Designing a nanobody against bacterial dUTP diphosphatase

Target, a bacterial dUTP diphosphatase: MTQELSVQFQRLPSNPDLPLPARATPQAAGYDIRSAIEVVQNPGEIRLISTGLIMELPEGMECQVRPRSGLALKYGITLPNSPGTIDPDYRGEVKIIIQNLGSEQVTLIRGERVAQLVFSLLKAPKFRGERT

Starting nanobody, numbered sequentially along the chain: QVQLQESGGGLVQPGGSLRLSCTASESFSKFLSMGWYRQISGKERELVARIYFFAGVIDYSDSVKGRFTITRDNTKNTVYLQMNSLKRGDTAVYYCNAYWDSSDLLISIWGQGTQVTVSS

Here is the predicted structure of the unmutated complex.
């Protein structure tokens, strides 16, 4: 029997209603996460996007926050801290840092998929003595 | 291409009722939400009611709470707006709107509008 891993989400009051992160296709590596806010994003601006979700990772798993190609191509939206790392003991709201590298103002509608989450199992190697 | 088809507008007396329908060309699983907006002559388009399909949360404007009810029929890909206790101030063009979850982006889709006239 294959051991099943699970990730738990808690909803904050700002997100009672949006779908949880989901893959666009069965083979996608990333799970699209949605903005709980509407944002008007001027060229060059860096903004912190609330998702209204607290994510509880199982022990030994990390989550990386990566850009979506659609937003990058169409609007020039990037995540300046990409890949953002979410450690398994983090219990705060998942927030997405975005920057508009384009030349036009962009409006991101509440519910837009603003990033993707990629999950990996950690290896925690022990360090050994120095070699000469 | 996703399309919305509206129906049910018309002329009604104050205190009367109408039911608007909006049928989508795709299953509701393709949409984040659907709702109704209205444009009163000389004013900007304003929200009337919106339903978010995943959790069933409904958002009504204050001016219609208790009088209007948004509902859905998933088998017909149709949302309805039941408008009761209509007032002359409800006279407007009513537009159906959907947020379509396309593969790339969330896309706002509008219907063509249907006139509701409340007059004696």
């Amino acid at each position: 029997m294959t051991q099943e891993l699970s990730v738990q989400f808690q909803r904050l009051p700002s997100n009672p209603d949006l779908p949880l992160p989901a893959r666009a296709t069965p083979q996608a590596a990333g799970y699209d996460i949605r903005s709980a806010i509407e944002v008007v994003q001027n060229p060059g601006e860096i903004r912190l996007i609330s998702t209204g979700l607290i994510m509880e990772l199982p022990e030994g798993m990390e989550c990386q926050v990566r850009p979506r190609s659609g937003l990058a191509l169409k609007y020039g939206i990037t995540l300046p801290n990409s890949p953002g790392t979410i450690d398994p003991d983090y219990r705060g709201e998942v927030k997405i840092i975005i920057q508009n590298l384009g030349s036009e103002q962009v409006t991101l509608i509440r519910g837009e998929r603003v990033a993707q989450l990629v999950f990996s199992l950690l290896k925690a190697p022990k360090f050994r003595g120095e070699r000469t | 291409q996703v399309q919305l088809q509206e129906s049910g507008g018309g002329l009604v007396q104050p205190g009367g009722s109408l039911r608007l329908s909006c049928t989508a060309s795709e299953s509701f699983s393709k949409f984040l939400s659907m709702g109704w907006y209205r444009q009163i002559s000389g004013k900007e388009r304003e929200l009337v009611a919106r339903i978010y399909f995943f959790a069933g949360v409904i958002d009504y404007s204050d001016s219609v709470k208790g009088r209007f009810t948004i509902t859905r029929d998933n088998t017909k890909n149709t949302v309805y707006l039941q408008m009761n206790s209509l007032k002359r101030g409800d006279t407007a063009v009513y537009y159906c709107n959907a947020y379509w979850d396309s593969s790339d982006l969330l896309i706002s889709i509008w219907g063509q509008g249907t006139q509701v006239t409340v007059s004696s």

Nothing here is measured in a lab: the structures and the effect of each replacement are computed predictions.

1. What does S102->Y + L106->A in the nanobody's CDR3 do? Prediction: The pair is computed to be strongly unfavorable. In the starting design, S102 forms a backbone hydrogen bond with target R113, while L106 lies against target I109, G111 and E112. The candidate has no reliable pose. Tyrosine may crowd the site or alanine may leave a hollow, but the two effects cannot be separated.

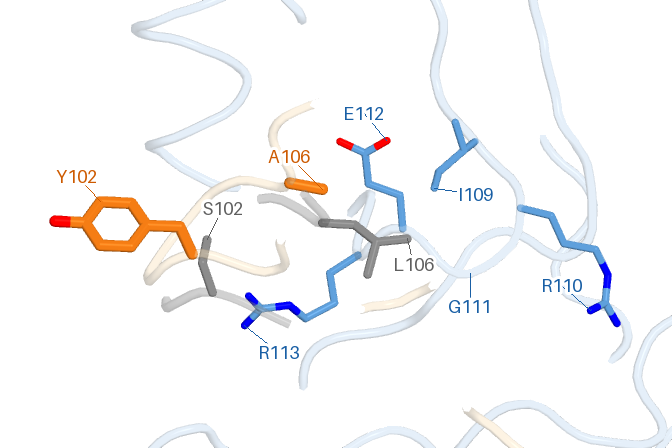
L106->A + S102->Y beside target residues I109 to R113, with old side chains in gray, new ones in orange and the target in blue. Dashes in these pictures mark polar contacts in a single prediction; the text goes by what most predictions agree on, which may be fewer bonds.

2. How does F54->D in CDR2 fare? Prediction: It is predicted to be beneficial. F54 rests on target loop residues L18 and P19, whereas aspartate keeps only P19. Meanwhile, the binder's Y52 gains contact with target L18 and a hydrogen bond to target R110, so the smaller side chain may let its neighbor settle in. This candidate becomes the parent.

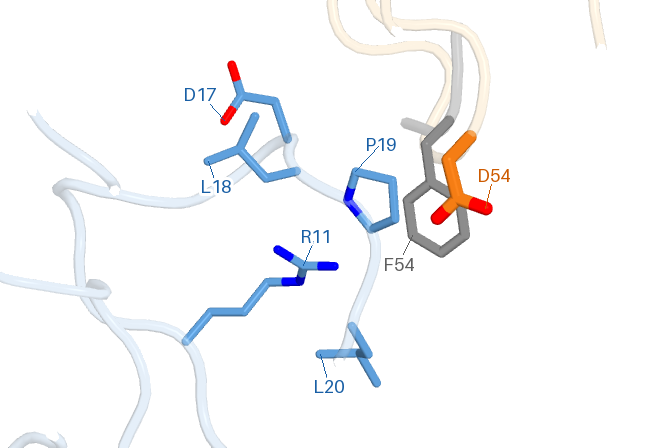
F54->D with target R11, D17, L18, P19 and L20.

3. What follows from Y52->L in CDR2? Prediction: Predicted binding is greatly reduced. Y52 sits against target D17 and L18 and hydrogen-bonds to R110. Leucine has neither the ring nor the hydroxyl, and only grazes target I109 and R110 in a different pose. Tyrosine may therefore help orient the binder.

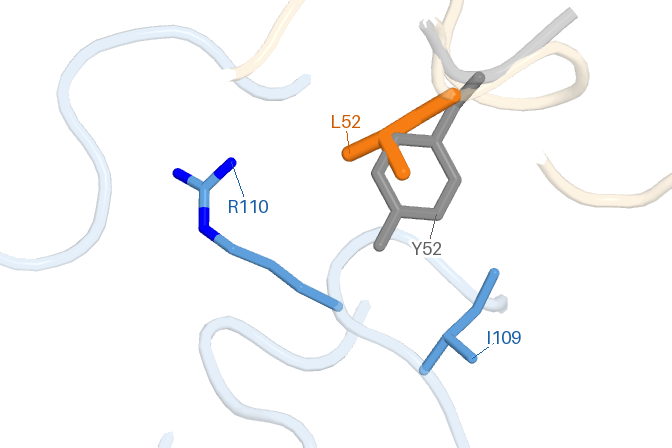
Y52->L near target I109 and R110, with the old binder laid onto the new pose.

4. What about Y99->L + S103->T in CDR3? Prediction: The pair is predicted to strengthen binding. Leucine keeps the tyrosine's hydrophobic contact with target I109, and threonine, like serine, only brushes target R68 and R113. Elsewhere, the binder's L105 loses target L71, and its D59 approaches the similarly charged target D17. These contacts do not explain the gain, and neither replacement can be credited alone. Both join D54 in the new parent.

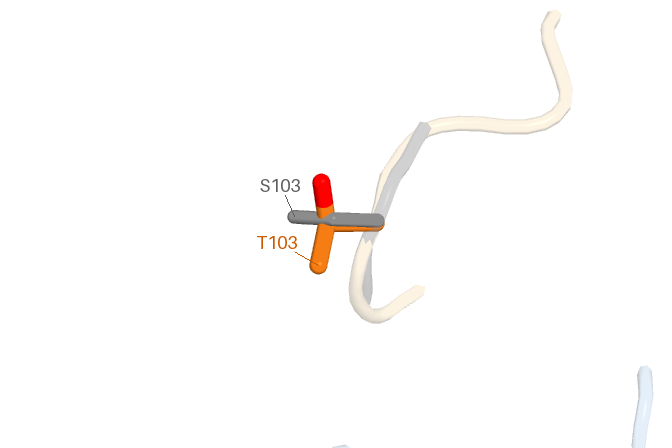
S103->T, with no target residue close enough to be drawn.

5. How does Y52->L in CDR2 behave in this parent? Prediction: The predicted effect is negative. Leucine still touches target D17 but gives up L18 and the hydrogen bond to R110. The penalty is smaller than before, yet both results suggest that this site suits a long aromatic side chain with a polar tip.

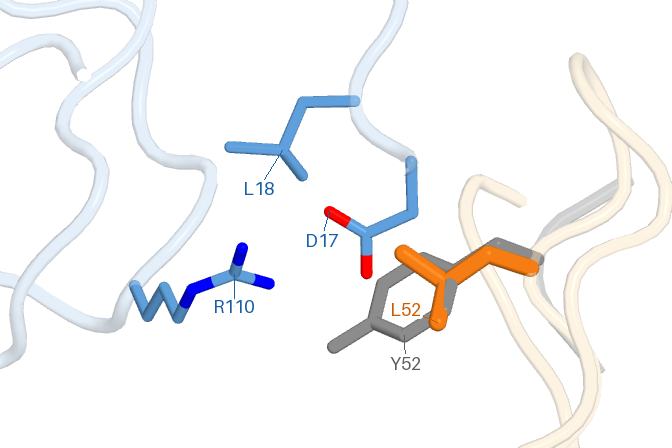
Y52->L with target D17, L18 and R110.

6. What is the effect of D101->Q in CDR3? Prediction: It is predicted to be highly deleterious. D101 forms salt bridges with two target arginines, R34 on a strand and R113 in a loop. Glutamine is longer and uncharged, and no dependable pose emerges with it. Since this replacement is made alone, it is good reason to infer that the charge pairing anchors CDR3.

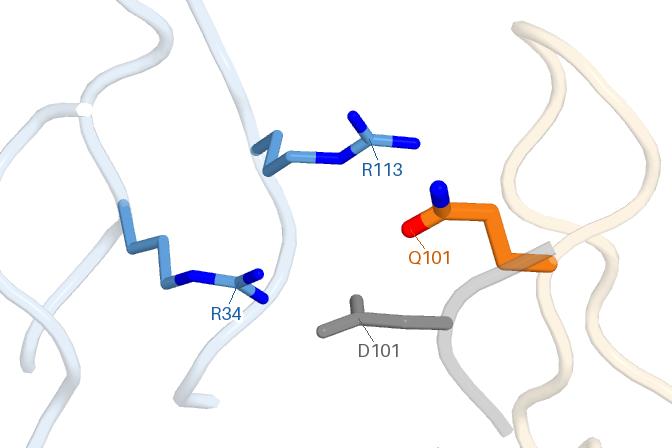
D101->Q with target R34 and R113.

7. What happens with L32->I + S102->N, in CDR1 and CDR3? Prediction: The pair is predicted to weaken binding sharply. L32 contacts target L18, P19 and G111; isoleucine keeps only P19 and picks up R34. N102 retains the backbone hydrogen bond to target R113. Further along CDR3, D104 trades target G70 for a salt bridge with K74, and L105 trades target K74 for E112, while D59 in CDR2 leaves target D17. Isoleucine branches closer to the backbone and may fit less well, though asparagine could also be responsible.

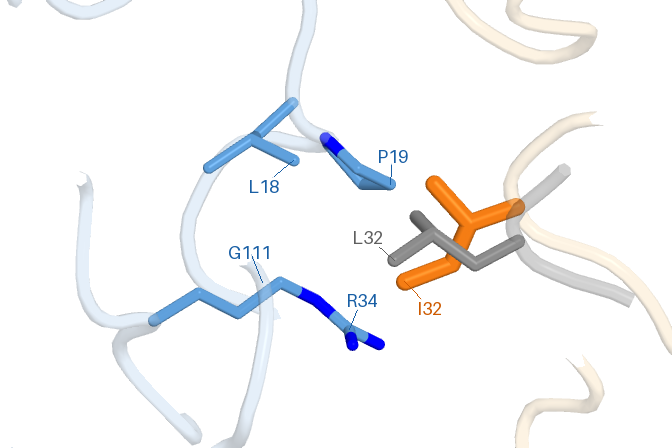
L32->I with target L18, P19, R34 and G111.

8. How does D54->S + D59->G in CDR2 compare with the parent? Prediction: It is computed to be unfavorable. Serine preserves the contact with target P19. Glycine makes no lasting target contact, removing the negative charge that D59 holds near target D17. That might be expected to relieve repulsion, so the contacts leave the loss unexplained. Added flexibility from glycine is one possibility.

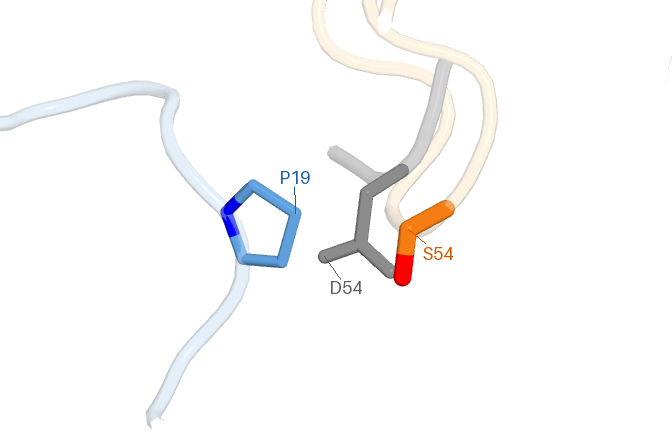
D54->S with target P19.

9. What does D54->F, restoring the original CDR2 residue, bring? Prediction: Predicted binding is reduced. Both side chains touch target P19, but with phenylalanine the binder's Y52 loses its hydrogen bond to target R110. In addition, D104 leaves target G70, D59 moves away from target D17, and L105 gains target L71 and E112. As in candidate 2, the Y52 bond accompanies aspartate rather than phenylalanine, which may explain the preference.

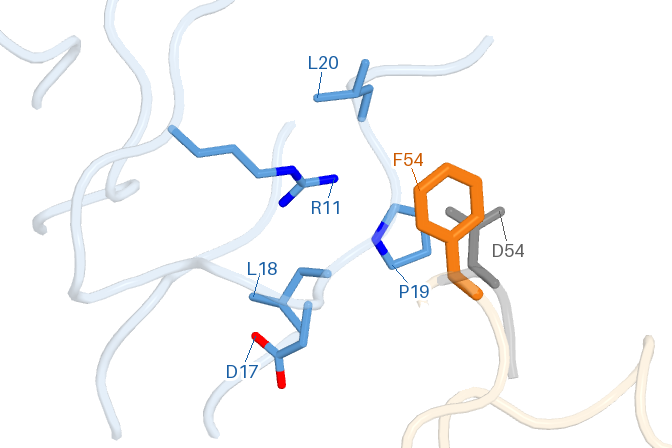
D54->F with target R11, D17, L18, P19 and L20.

10. What comes of Y52->I + L105->I, in CDR2 and CDR3? Prediction: The predicted effect is strongly negative. In the parent, Y52 engages target D17, L18 and R110, while L105 leans on target helix residues K74 and Y75 and makes a backbone hydrogen bond with R113. The candidate cannot be placed with confidence. Given the Y52->L results, losing tyrosine could be enough, so the cost of I105 is unknown.

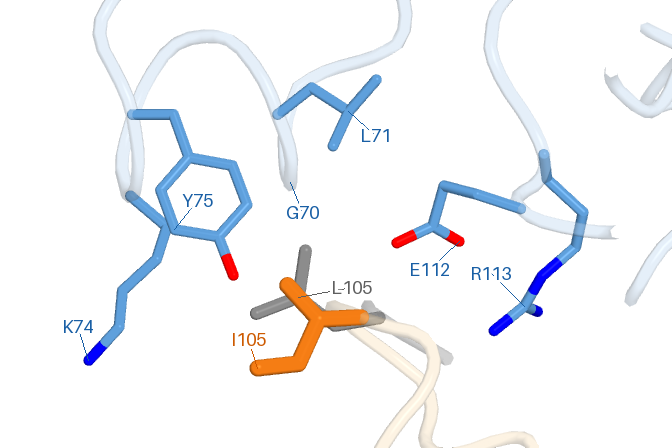
L105->I near target G70, L71, K74, Y75, E112 and R113, with the candidate laid onto the parent's pose.

11. How does D54->V + D104->N, in CDR2 and CDR3, turn out? Prediction: Binding is predicted to be much weaker. D54 touches target P19, and D104 has a backbone hydrogen bond with target R68 and sits against G70 on the helix. No trustworthy pose is found for the candidate. Each replacement removes a negative charge, which could matter near the target's arginines and lysine, but neither is tested alone.

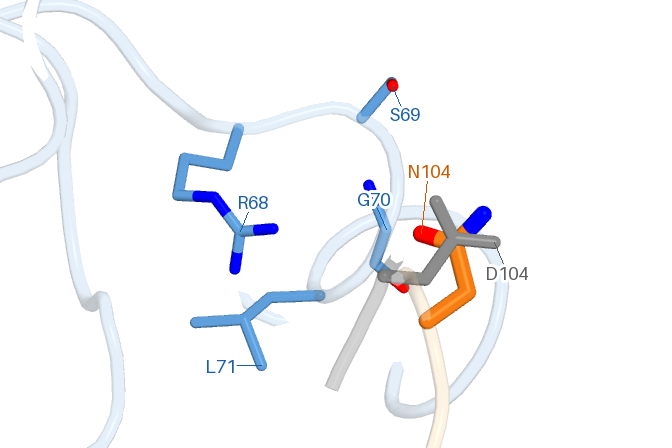
D104->N near target R68, S69, G70 and L71, with the candidate laid onto the parent's pose.

12. What does L32->I + D104->T, in CDR1 and CDR3, do? Prediction: The pair is predicted to be severely deleterious. It alters both the contact of L32 with target L18, P19 and G111 and that of D104 with target R68 and G70, and the resulting pose is uncertain. Both new side chains branch next to the backbone and may distort their loops. Each position has also changed in an earlier unfavorable pair, so either could be the cause.

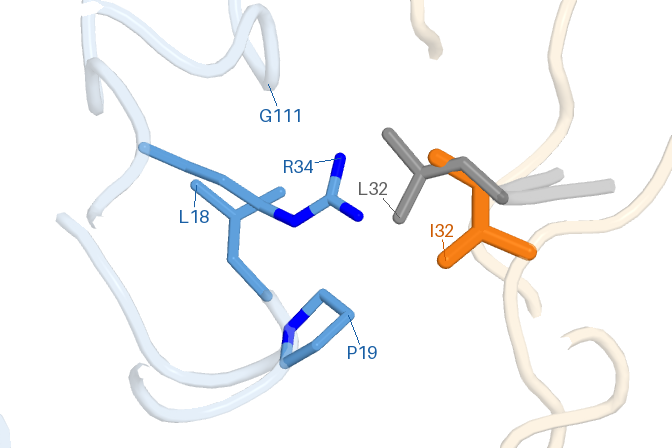
L32->I with target L18, P19, R34 and G111.

13. What is the effect of S108->K in CDR3? Prediction: It is predicted to be neutral. Serine scarcely reaches target I109, whereas the longer lysine lies against it, and the binder's L105 regains target L71. The extra contact brings no clear benefit, suggesting a tolerant position at the edge of the interface. The parent keeps S108.

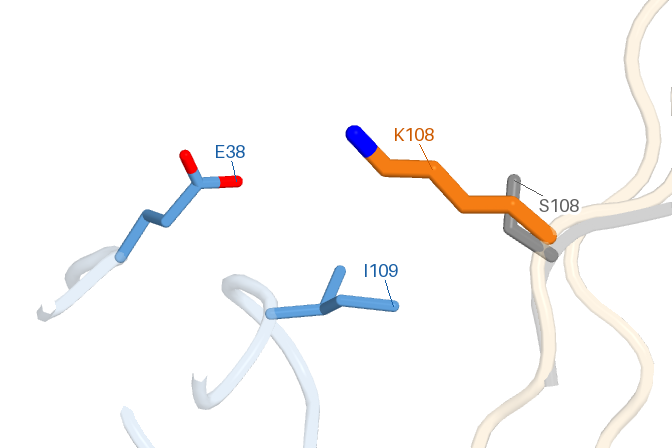
S108->K with target E38 and I109.

14. How does L32->P + S102->G, in CDR1 and CDR3, fare? Prediction: It is computed to be very unfavorable. The parent's L32 covers target L18, P19 and G111, and S102 hydrogen-bonds through the backbone to target R113; the candidate yields no convincing pose. Proline restricts a backbone and glycine loosens one, so either could disturb the shape of its loop.

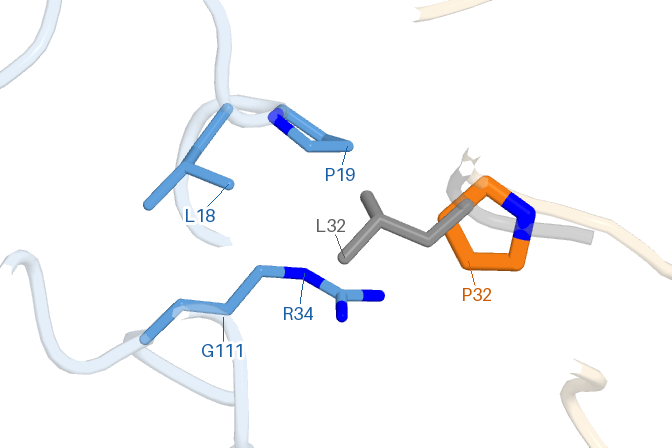
L32->P near target L18, P19, R34 and G111, with the candidate laid onto the parent's pose.

15. What follows from L106->V in CDR3? Prediction: It is predicted to weaken binding. Valine keeps the contact and backbone hydrogen bond with target E112 but no longer reaches I109 or G111. The binder's L32 and Y52 also lose target L18, and D59 drifts from target D17. Leucine's extra length probably fills this spot and helps seat the other loops.

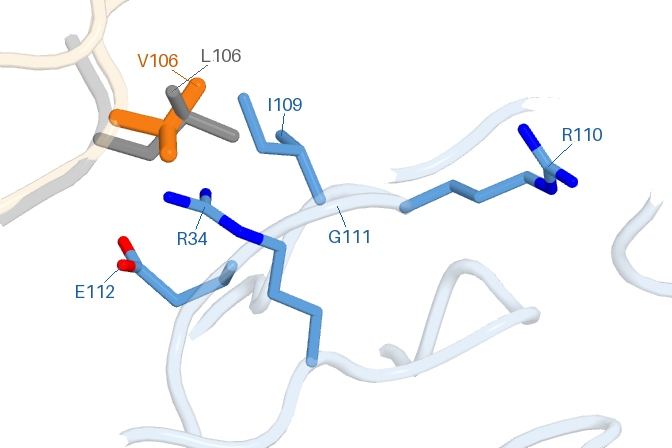
L106->V with target R34, I109, R110, G111 and E112.

The best design is candidate 4, carrying F54->D + Y99->L + S103->T. Its predicted binding is greatly improved over the start, and its modelled interface is of moderate confidence.

Final sequence: QVQLQESGGGLVQPGGSLRLSCTASESFSKFLSMGWYRQISGKERELVARIYFDAGVIDYSDSVKGRFTITRDNTKNTVYLQMNSLKRGDTAVYYCNALWDSTDLLISIWGQGTQVTVSS

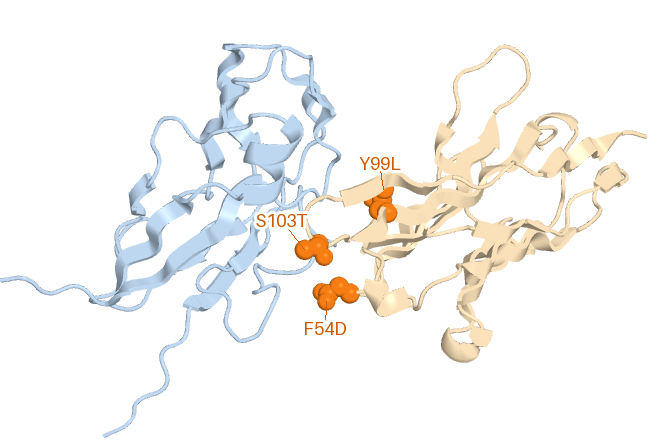
The final complex, with the target in pale blue, the binder in pale orange and the side chains that differ from the start as orange spheres.

What does this target want from a binder? The predictions favor an acidic side chain at binder position 101 to pair with target R34 and R113, tyrosine at 52 to reach target D17, L18 and R110, and leucine at 106 to cover target I109, G111 and E112. At binder position 54, beside target P19, they prefer aspartate to phenylalanine. Single replacements support each of these choices.

The predictions also favor keeping the binder's L32 against target L18, P19 and G111, its S102 by target R113, and its D104 and L105 along the target helix, and adopting L99 with T103, though this evidence comes only from pairs. Lysine at 108 is tolerated without gain. The changes to avoid are neutralizing D101, making Y52 aliphatic, shortening L106 and restoring F54. Added contacts or relief of a like-charge pairing do not by themselves ensure better predicted binding.